Stepwise changes to a minibinder for a TetR-type protein

The target was an HTH tetR-type domain-containing protein from Gammaproteobacteria, possibly a single domain of it.

Target sequence: MTAIKTKSKGGRPRQDQAGEAERRLLDAALQRFLACGFEGTSCEDIARAAGASKATLYARYANKEALFEAVVRRHVATLLMPAETTPALPLEGRLRHVGHGILEHALQADTLAMMRLVIATSNRTPLLAAEVNRIGWEGGFIRVRSAILAGPDQPTDPDALARQFIDLVFAPHQLRALLGEDRGVLIQGIPERVEWGVRMVGVAGLLG

Starting binder sequence: MKDEEEEEMEPLERILRELKELYKEVAERLKKSDNKDAKEWLRVYLEKLGNALKFVEKLLEREKKELKR

The predicted pose of the binder on its target:
Amino acid sequence: MTAIKTKSKGGRPRQDQAGEAERRLLDAALQRFLACGFEGTSCEDIARAAGASKATLYARYANKEALFEAVVRRHVATLLMPAETTPALPLEGRLRHVGHGILEHALQADTLAMMRLVIATSNRTPLLAAEVNRIGWEGGFIRVRSAILAGPDQPTDPDALARQFIDLVFAPHQLRALLGEDRGVLIQGIPERVEWGVRMVGVAGLLG
Amino acid sequence: MKDEEEEEMEPLERILRELKELYKEVAERLKKSDNKDAKEWLRVYLEKLGNALKFVEKLLEREKKELKR
Repeated sequence: MTAIKTKSKGGRPRQDQAGEAERRLLDAALQRFLACGFEGTSCEDIARAAGASKATLYARYANKEALFEAVVRRHVATLLMPAETTPALPLEGRLRHVGHGILEHALQADTLAMMRLVIATSNRTPLLAAEVNRIGWEGGFIRVRSAILAGPDQPTDPDALARQFIDLVFAPHQLRALLGEDRGVLIQGIPERVEWGVRMVGVAGLLG
Repeated sequence: MKDEEEEEMEPLERILRELKELYKEVAERLKKSDNKDAKEWLRVYLEKLGNALKFVEKLLEREKKELKR
């Protein structure tokens, strides 16, 4: 009777720079999903575009749904980035600045296409649509609130100001874009939308 | 001393009209949709549009009262 073979150890290849490999996979996935939709995209094509093997992709993401969710979450997370360069301005100026920023980001072609894909794919990724919706609104709130708090002139209720500003400025404009109104016209309308949002909250006494 | 009150009222009235039209369109899409997840998404936007509508309506009412005084 021969003893069981004892040499079973081998080296395990490791992906070089795990964050960089993941970034390349997610970038390639974003481009493929936007170009071909969810159903028209294959993980094999994504891996090839990222310079990775199919095995490497599946080691990180169990399936196409998991990869799609990761792409979407990364994209939505950009709304959670603080306004690092909130200008040294009065409160109205800080609101104008952040209002332009959140609308410019929300009206990016990739952002709108991604949101349409999340809605169209909701039968395959049902929890994702609800999660993206909640994260998106909370991310916008955090950014506006951060801009409000970035200076010495503070309103009585920063949270109420931020929520009302978002309902007035962000929600209608982004929804019109999602419903198919011309993106170029909506982008041209950003300054007016932001200006009137600031004026309305000011006349209502929310700035003091 | 020049009278400038109508310049302030006209933009608010236009904004209110735009919000009402958008609210109606979303409500119609919600009513016609067969997709439960799309309906849920649209209901969130409908709520936010409703909040914006109520806010602008109240603001416009205040501005009208001040003009009569």

All structures and binding effects described here are computed predictions, not experimental findings.

The first step, Val26Gly in the binder's first helix, was predicted to be beneficial for binding. Val26 had rested against the target's Leu175, whereas glycine only grazed Leu179. In the second helix, Leu42 and Tyr45 now reached the target's Leu178, and Tyr45 exchanged its hydrogen bond to the target's Gln174 for a packing contact. Removing the branched side chain may have let the binder settle closer, outweighing the loss of salt bridges from Glu18 and Lys48 to the target's Arg193 and Asp167, respectively. This variant became the current lead.

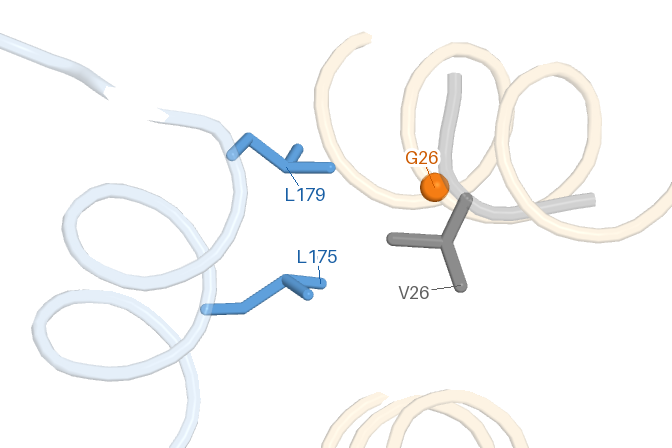
Val26Gly near the target's Leu175 and Leu179, with the old side chain in gray, the new one in orange and target residues in blue. Here and below, any dashes link polar atoms that lie close in one sampled model; only those that persist from model to model count as bonds in the text.

With Glu18Asn applied to that lead, binding was presumably much reduced. Glu18 had only brushed the target's Arg176, and asparagine found no lasting partner. Far along the chain, the binder's Asn35 lost a hydrogen bond to the target's Ser122. These small differences did not explain so large a fall, and the change was dropped.

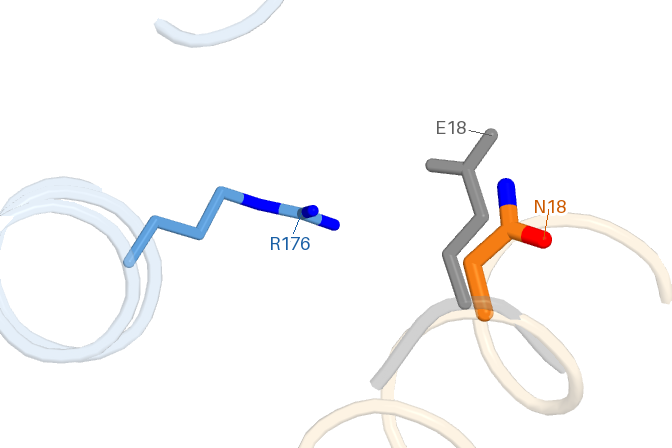
Glu18Asn beside the target's Arg176.

The model suggested that Leu19Arg and Ala52Tyr together left affinity far lower than before. Leu19 had lain against the target's Pro172, and Ala52 against its Leu168, but the variant could not be placed reliably on the target. A charge in a nonpolar contact or a large ring in a space suited to a methyl group could each have been responsible. Neither was kept.

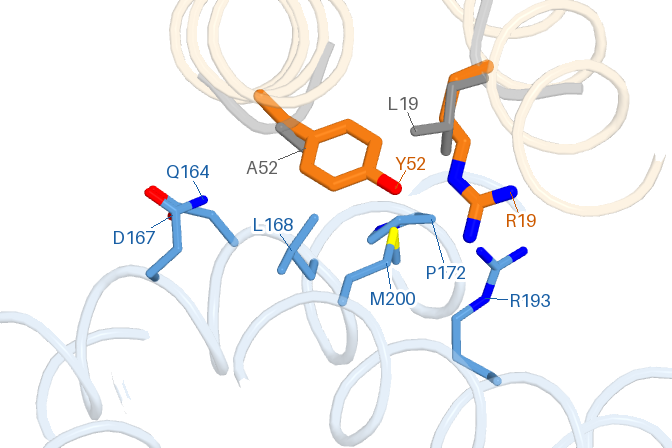
Leu19Arg and Ala52Tyr laid onto the lead's pose, near the target's Asp167, Leu168, Pro172 and Arg193.

Applied to the current lead, Val44Phe was predicted to be neutral for binding. Valine in this second-helix position touched the target's Trp137. Phenylalanine kept that contact and extended to Asn133, while the binder's Asp37 picked up the target's Ala129. There seemed to be room for a ring but little reward for it, so valine stayed.

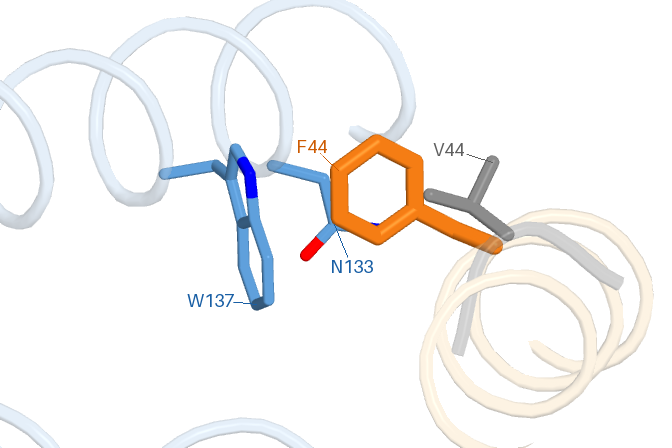
Val44Phe with the target's Asn133 and Trp137.

With Leu22Glu and Tyr45Phe applied, binding was presumably weakened severely. Leu22 had fitted against the target's Pro172, Leu175 and Arg176. Glutamate formed salt bridges with Arg176 and Arg193 but gave up the proline and leucine. Phe45 retained the tyrosine's contacts with the target's Trp137, Gln174, Leu175 and Leu178 and added Phe170. Among shifts elsewhere, the binder's Pro11 came away from the target's Trp196. Lost nonpolar packing at position 22 was the likelier cause, although the missing hydroxyl was not tested separately. The pair was discarded.

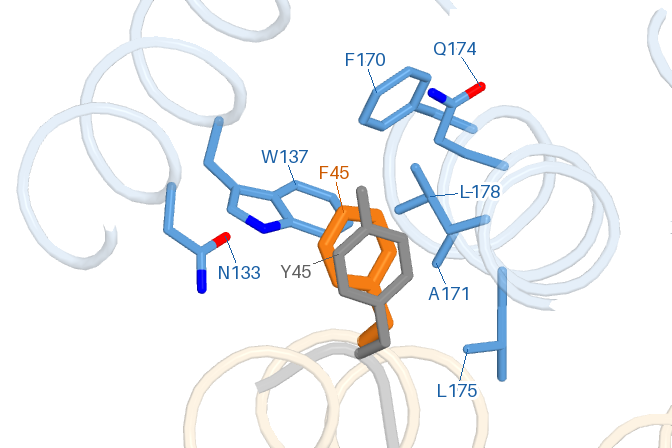
Tyr45Phe among the target's Trp137, Phe170, Gln174, Leu175 and Leu178.

The model suggested that Arg14Tyr left affinity about where it was. The first-helix arginine had formed a salt bridge with the target's Glu192, and tyrosine made no persistent contact. Meanwhile the binder's Glu18 regained its bridge to the target's Arg193. Either one ion pair compensated for the other or neither contributed much, as is common when water competes for charges. The lead was unchanged.

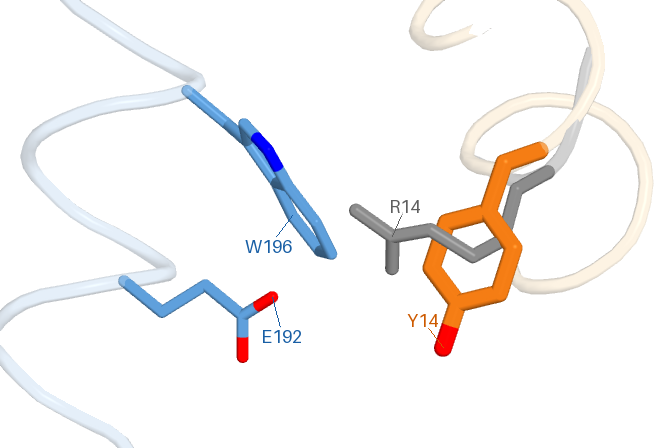
Arg14Tyr near the target's Glu192 and Trp196.

Glu25Asp and Leu46Val, applied together, were predicted to be strongly detrimental to binding. Glu25 had leaned on the target's Leu179, which the shorter aspartate scarcely reached. Position 46 only skimmed the target's Leu175 with either side chain. The binder's Leu42 lost the target's Leu178, although Glu18 again paired with Arg193 on the target. Thinner packing around these leucines may have mattered, and both new residues also favor helices less than those they replaced. Neither was retained.

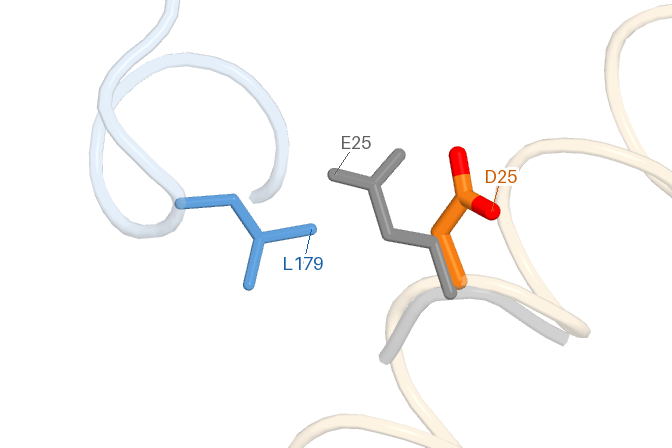
Glu25Asp beside the target's Leu179.

With Leu19Ala and Leu22Ser applied, binding was presumably far weaker. The two leucines, a helical turn apart, had jointly covered the target's Pro172, with Leu22 also meeting Leu175 and Arg176. The variant had no dependable bound arrangement. Small side chains probably left this patch unfilled, although the loss could not be divided between them. Both leucines stayed.

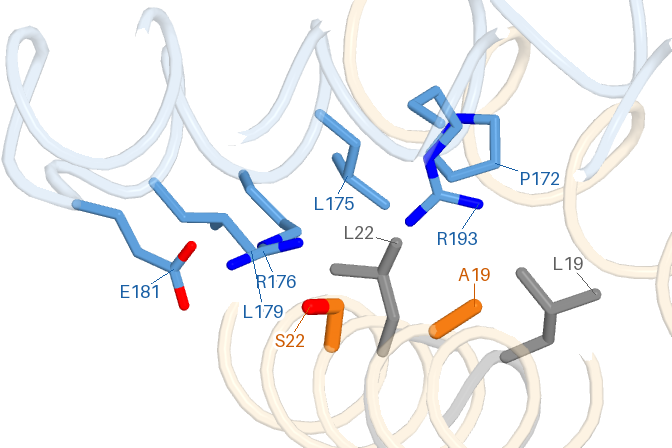
Leu19Ala and Leu22Ser near the target's Pro172, Leu175 and Arg176.

The model suggested that Lys48His and Leu49Val together left affinity higher than before. In the current lead, Lys48 lay along the target's Trp137. Histidine preserved that contact and added a hydrogen bond to Asp167, plausibly because its ring offers both a flat face and a polar nitrogen. Next door, Leu49 had touched the target's Pro172, whereas the smaller valine nestled against Ala171 and Leu175. Neither change could be credited alone. Both were carried forward with Gly26 as the current lead.

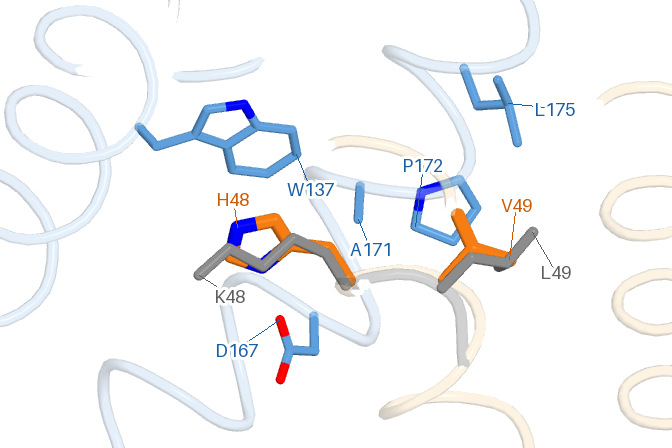
Lys48His and Leu49Val with the target's Trp137, Asp167, Ala171, Pro172 and Leu175.

Applied to this new lead, Glu25Arg was predicted to be neutral for binding. Like glutamate, arginine lay against the target's Leu179, and it also formed a salt bridge with Glu181. Tolerance of the reversed charge suggested that the side chain's hydrocarbon stem mattered more than its tip, consistent with the poor result for the pair containing Asp25. Glutamate was retained.

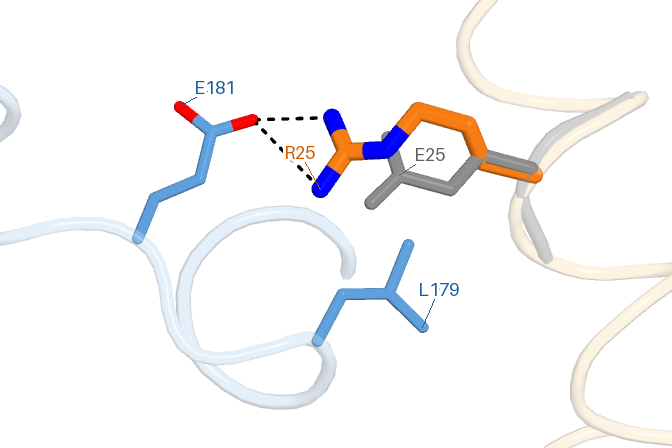
Glu25Arg with the target's Leu179 and Glu181.

With Ala38Tyr and Trp41Met applied, binding was presumably maintained. Trp41, in the second helix, had spanned the target's Met115, Ile119, Ala129, Val132, Asn133 and Leu178. Methionine held much of this surface but released Ala129 and Val132. Ala38 had hardly reached the target's Ile119, whereas tyrosine pressed against Ile119 and Leu178 and hydrogen-bonded to the Leu178 backbone. A gain at one position may have offset a loss at the other, so Trp41 was not shown to be dispensable. The lead stood.

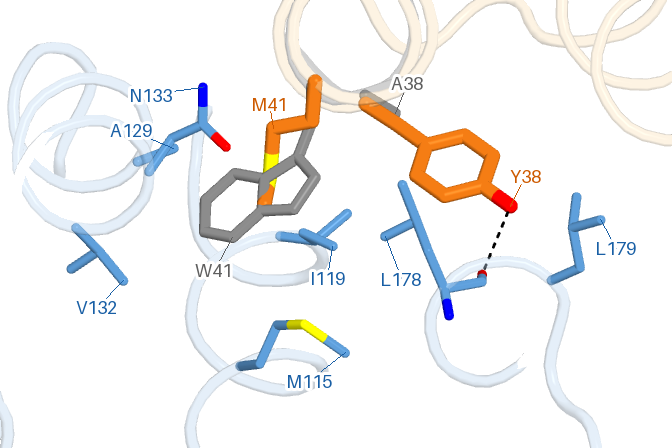
Ala38Tyr and Trp41Met among the target's Met115, Ile119, Ala129, Val132, Asn133 and Leu178.

The model suggested that Glu18Asn combined with Val44Phe left affinity essentially unchanged. Position 18 traded a marginal contact with the target's Arg193 for one with Arg176, and Phe44 again covered the target's Asn133 and Trp137. The binder's Trp41 and Tyr45 gained hydrogen bonds to the target's Ala129 backbone and Asn133, respectively, while Asn51 and Ala52 drew away from the target's Asp167. The earlier penalty for Asn18 did not recur, but this step could not show why. The pair was not adopted.

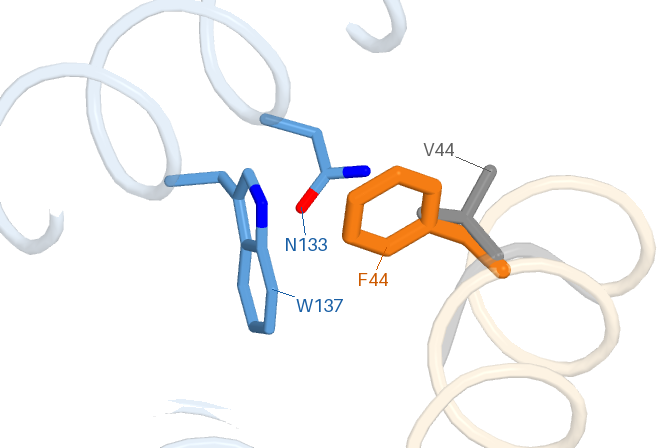
Val44Phe beside the target's Asn133 and Trp137.

Applied to the current lead, Gly26Arg was predicted to be highly detrimental to binding. Arginine made firmer contact with the target's Leu179 than glycine had, but the binder's Glu25 and Arg29 both lost that residue, including the hydrogen bond from Arg29 to its backbone. New contacts elsewhere, such as a salt bridge from Glu18 to the target's Arg176, did not compensate. The long side chain apparently displaced its neighbors, in keeping with the benefit of removing valine here. Glycine stayed.

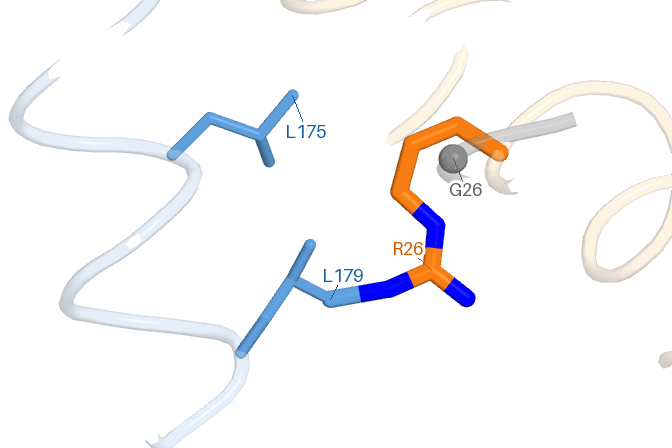
Gly26Arg near the target's Leu175 and Leu179.

With Leu46Phe and Val56Ile applied, binding was presumably much diminished. Both larger side chains turned glancing contacts into close ones, Phe46 with the target's Leu175 and Ile56 with its Leu168 and Met200. However, the binder's Glu25 lost the target's Leu179, Asp37 lost its hydrogen bond to the target's Ser122, and Trp41 left the target's Val132 while gaining backbone hydrogen bonds nearby. Extra bulk may have pushed the helices out of their preferred seating, though the contacts did not establish this. Both changes were set aside.

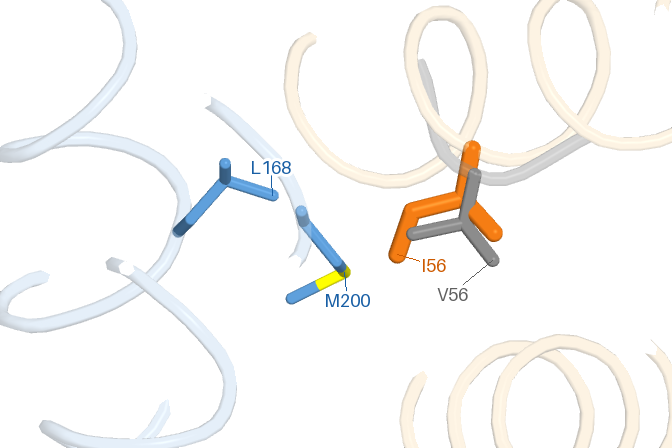
Val56Ile with the target's Leu168 and Met200.

The model suggested that Leu12Met and Glu40Leu left affinity much as it was. Methionine met the target's Met200 just as Leu12 had, a conservative exchange early in the first helix. Glu40 had only brushed the target's Asn133, and leucine instead touched Ala130, probably too small a nonpolar contact to matter. Neither was carried forward.

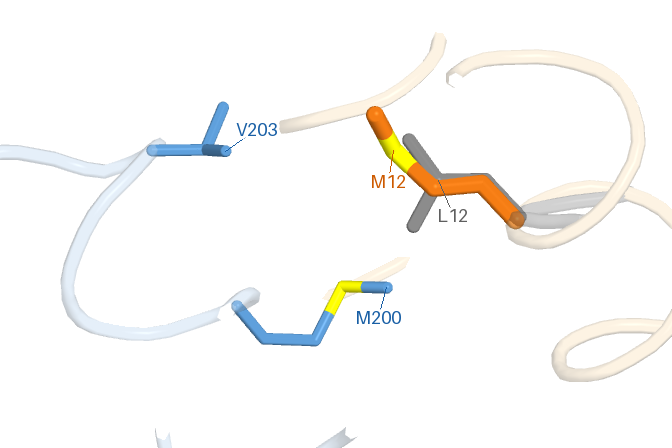
Leu12Met near the target's Met200 and Val203.

Applied alone to the current lead, Glu18Asn was predicted to be neutral for binding. A faint contact with the target's Arg193 disappeared. Elsewhere, the binder's Trp41 gained the target's Val118, and Asp37 lost its hydrogen bond to the target's Ser122. Val44Phe had therefore not been needed to rescue this change. The large penalty seen before His48 and Val49 were introduced may have depended on that background or reflected uncertainty in the prediction. Glu18 remained.

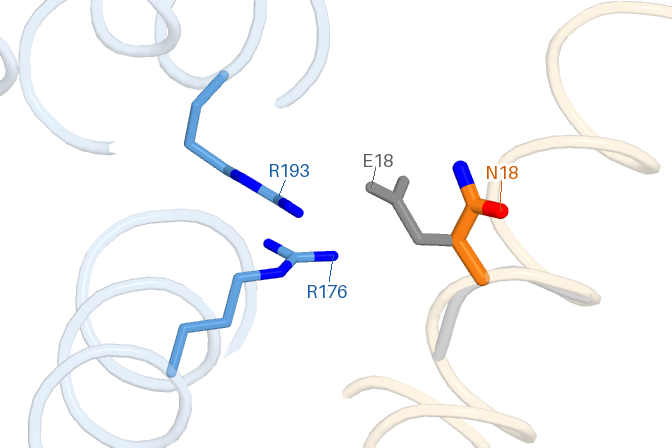
Glu18Asn near the target's Arg176 and Arg193.

With Gly26Ala and Ala38Trp applied, binding was presumably preserved. Alanine at position 26 reached the target's Leu175, as the original valine had, while the binder's Val49 shifted from that leucine to the target's Pro172. Trp38 lay against the target's Ile119 and Leu178, much like the earlier tyrosine. A methyl group seemed tolerable at position 26, although the added ring could have masked a small cost. The lead did not change.

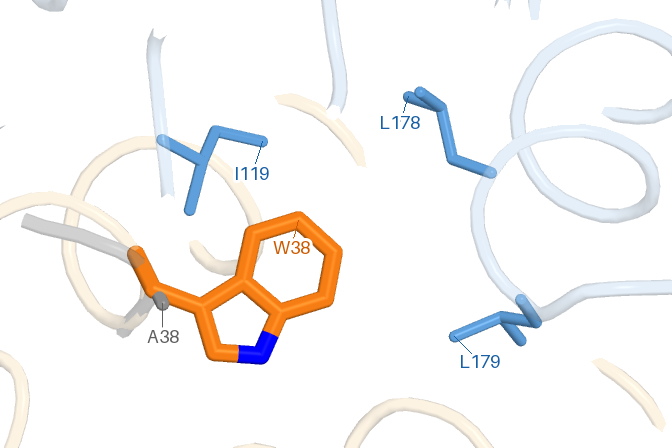
Ala38Trp with the target's Ile119, Leu178 and Leu179.

The model suggested that Val49Asn left affinity roughly level. Asparagine retained valine's contacts with the target's Ala171 and Leu175 and added a hydrogen bond to the Ala171 backbone. That bond may have just repaid the cost of taking an amide out of water. Valine was kept.

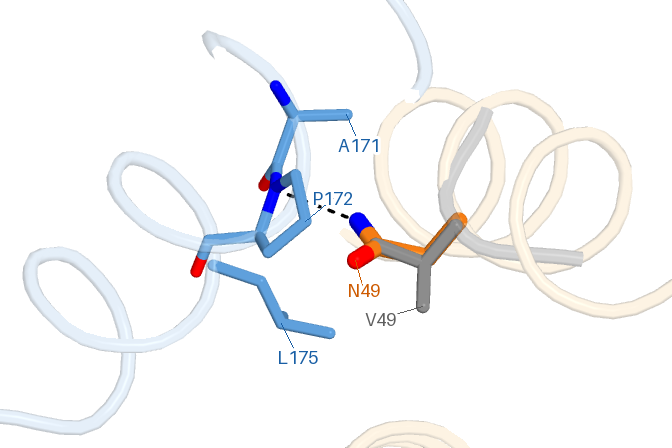
Val49Asn with the target's Ala171, Pro172 and Leu175.

The best design overall carried Val26Gly, Lys48His and Leu49Val. It was predicted to bind far better than the starting design, and its interface was modelled with confidence.

Final binder sequence: MKDEEEEEMEPLERILRELKELYKEGAERLKKSDNKDAKEWLRVYLEHVGNALKFVEKLLEREKKELKR

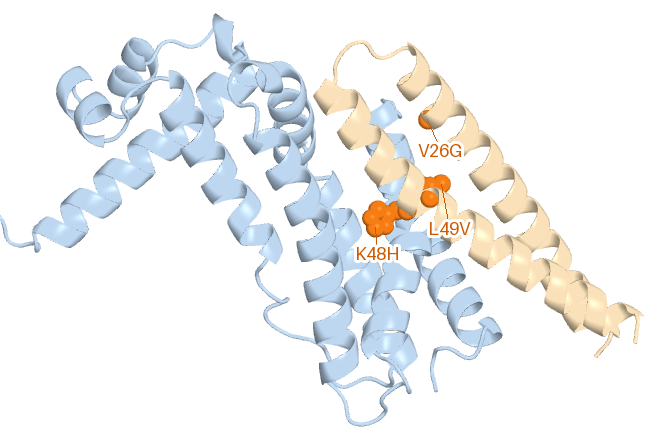
The final complex, with the target in pale blue, the binder in pale orange and the positions changed from the start as orange spheres.

For this target, the predictions favored two helices closely seated on a largely nonpolar surface. In the binder's first helix, they favored leucine-like side chains at positions 19 and 22 over the target's Pro172 and Leu175, a long side chain of either charge at 25, and glycine, or perhaps alanine, at 26, leaving Glu25 and Arg29 access to the target's Leu179. In the second helix, Trp41 covered the patch around the target's Met115 and Ile119, and Tyr45 lay between the target's Trp137 and Leu178. Histidine at 48, bridging the target's Trp137 and Asp167, was favored together with a compact residue at 49. The binder's Pro11, Ile15, Phe55 and Leu59 covered the region around the target's Trp196, Met200 and Ala204, but they were never varied.

The predictions disfavored arginine at position 26 and, with the caution due to paired changes, small or charged residues at 19 and 22, a shortened side chain at 25, and added bulk at 46, 52 and 56. Rings at 38 and 44 were accommodated without a net gain, and extra salt bridges did not reliably help. Overall, the predictions favored a close fit of the existing packing over simply adding contacts.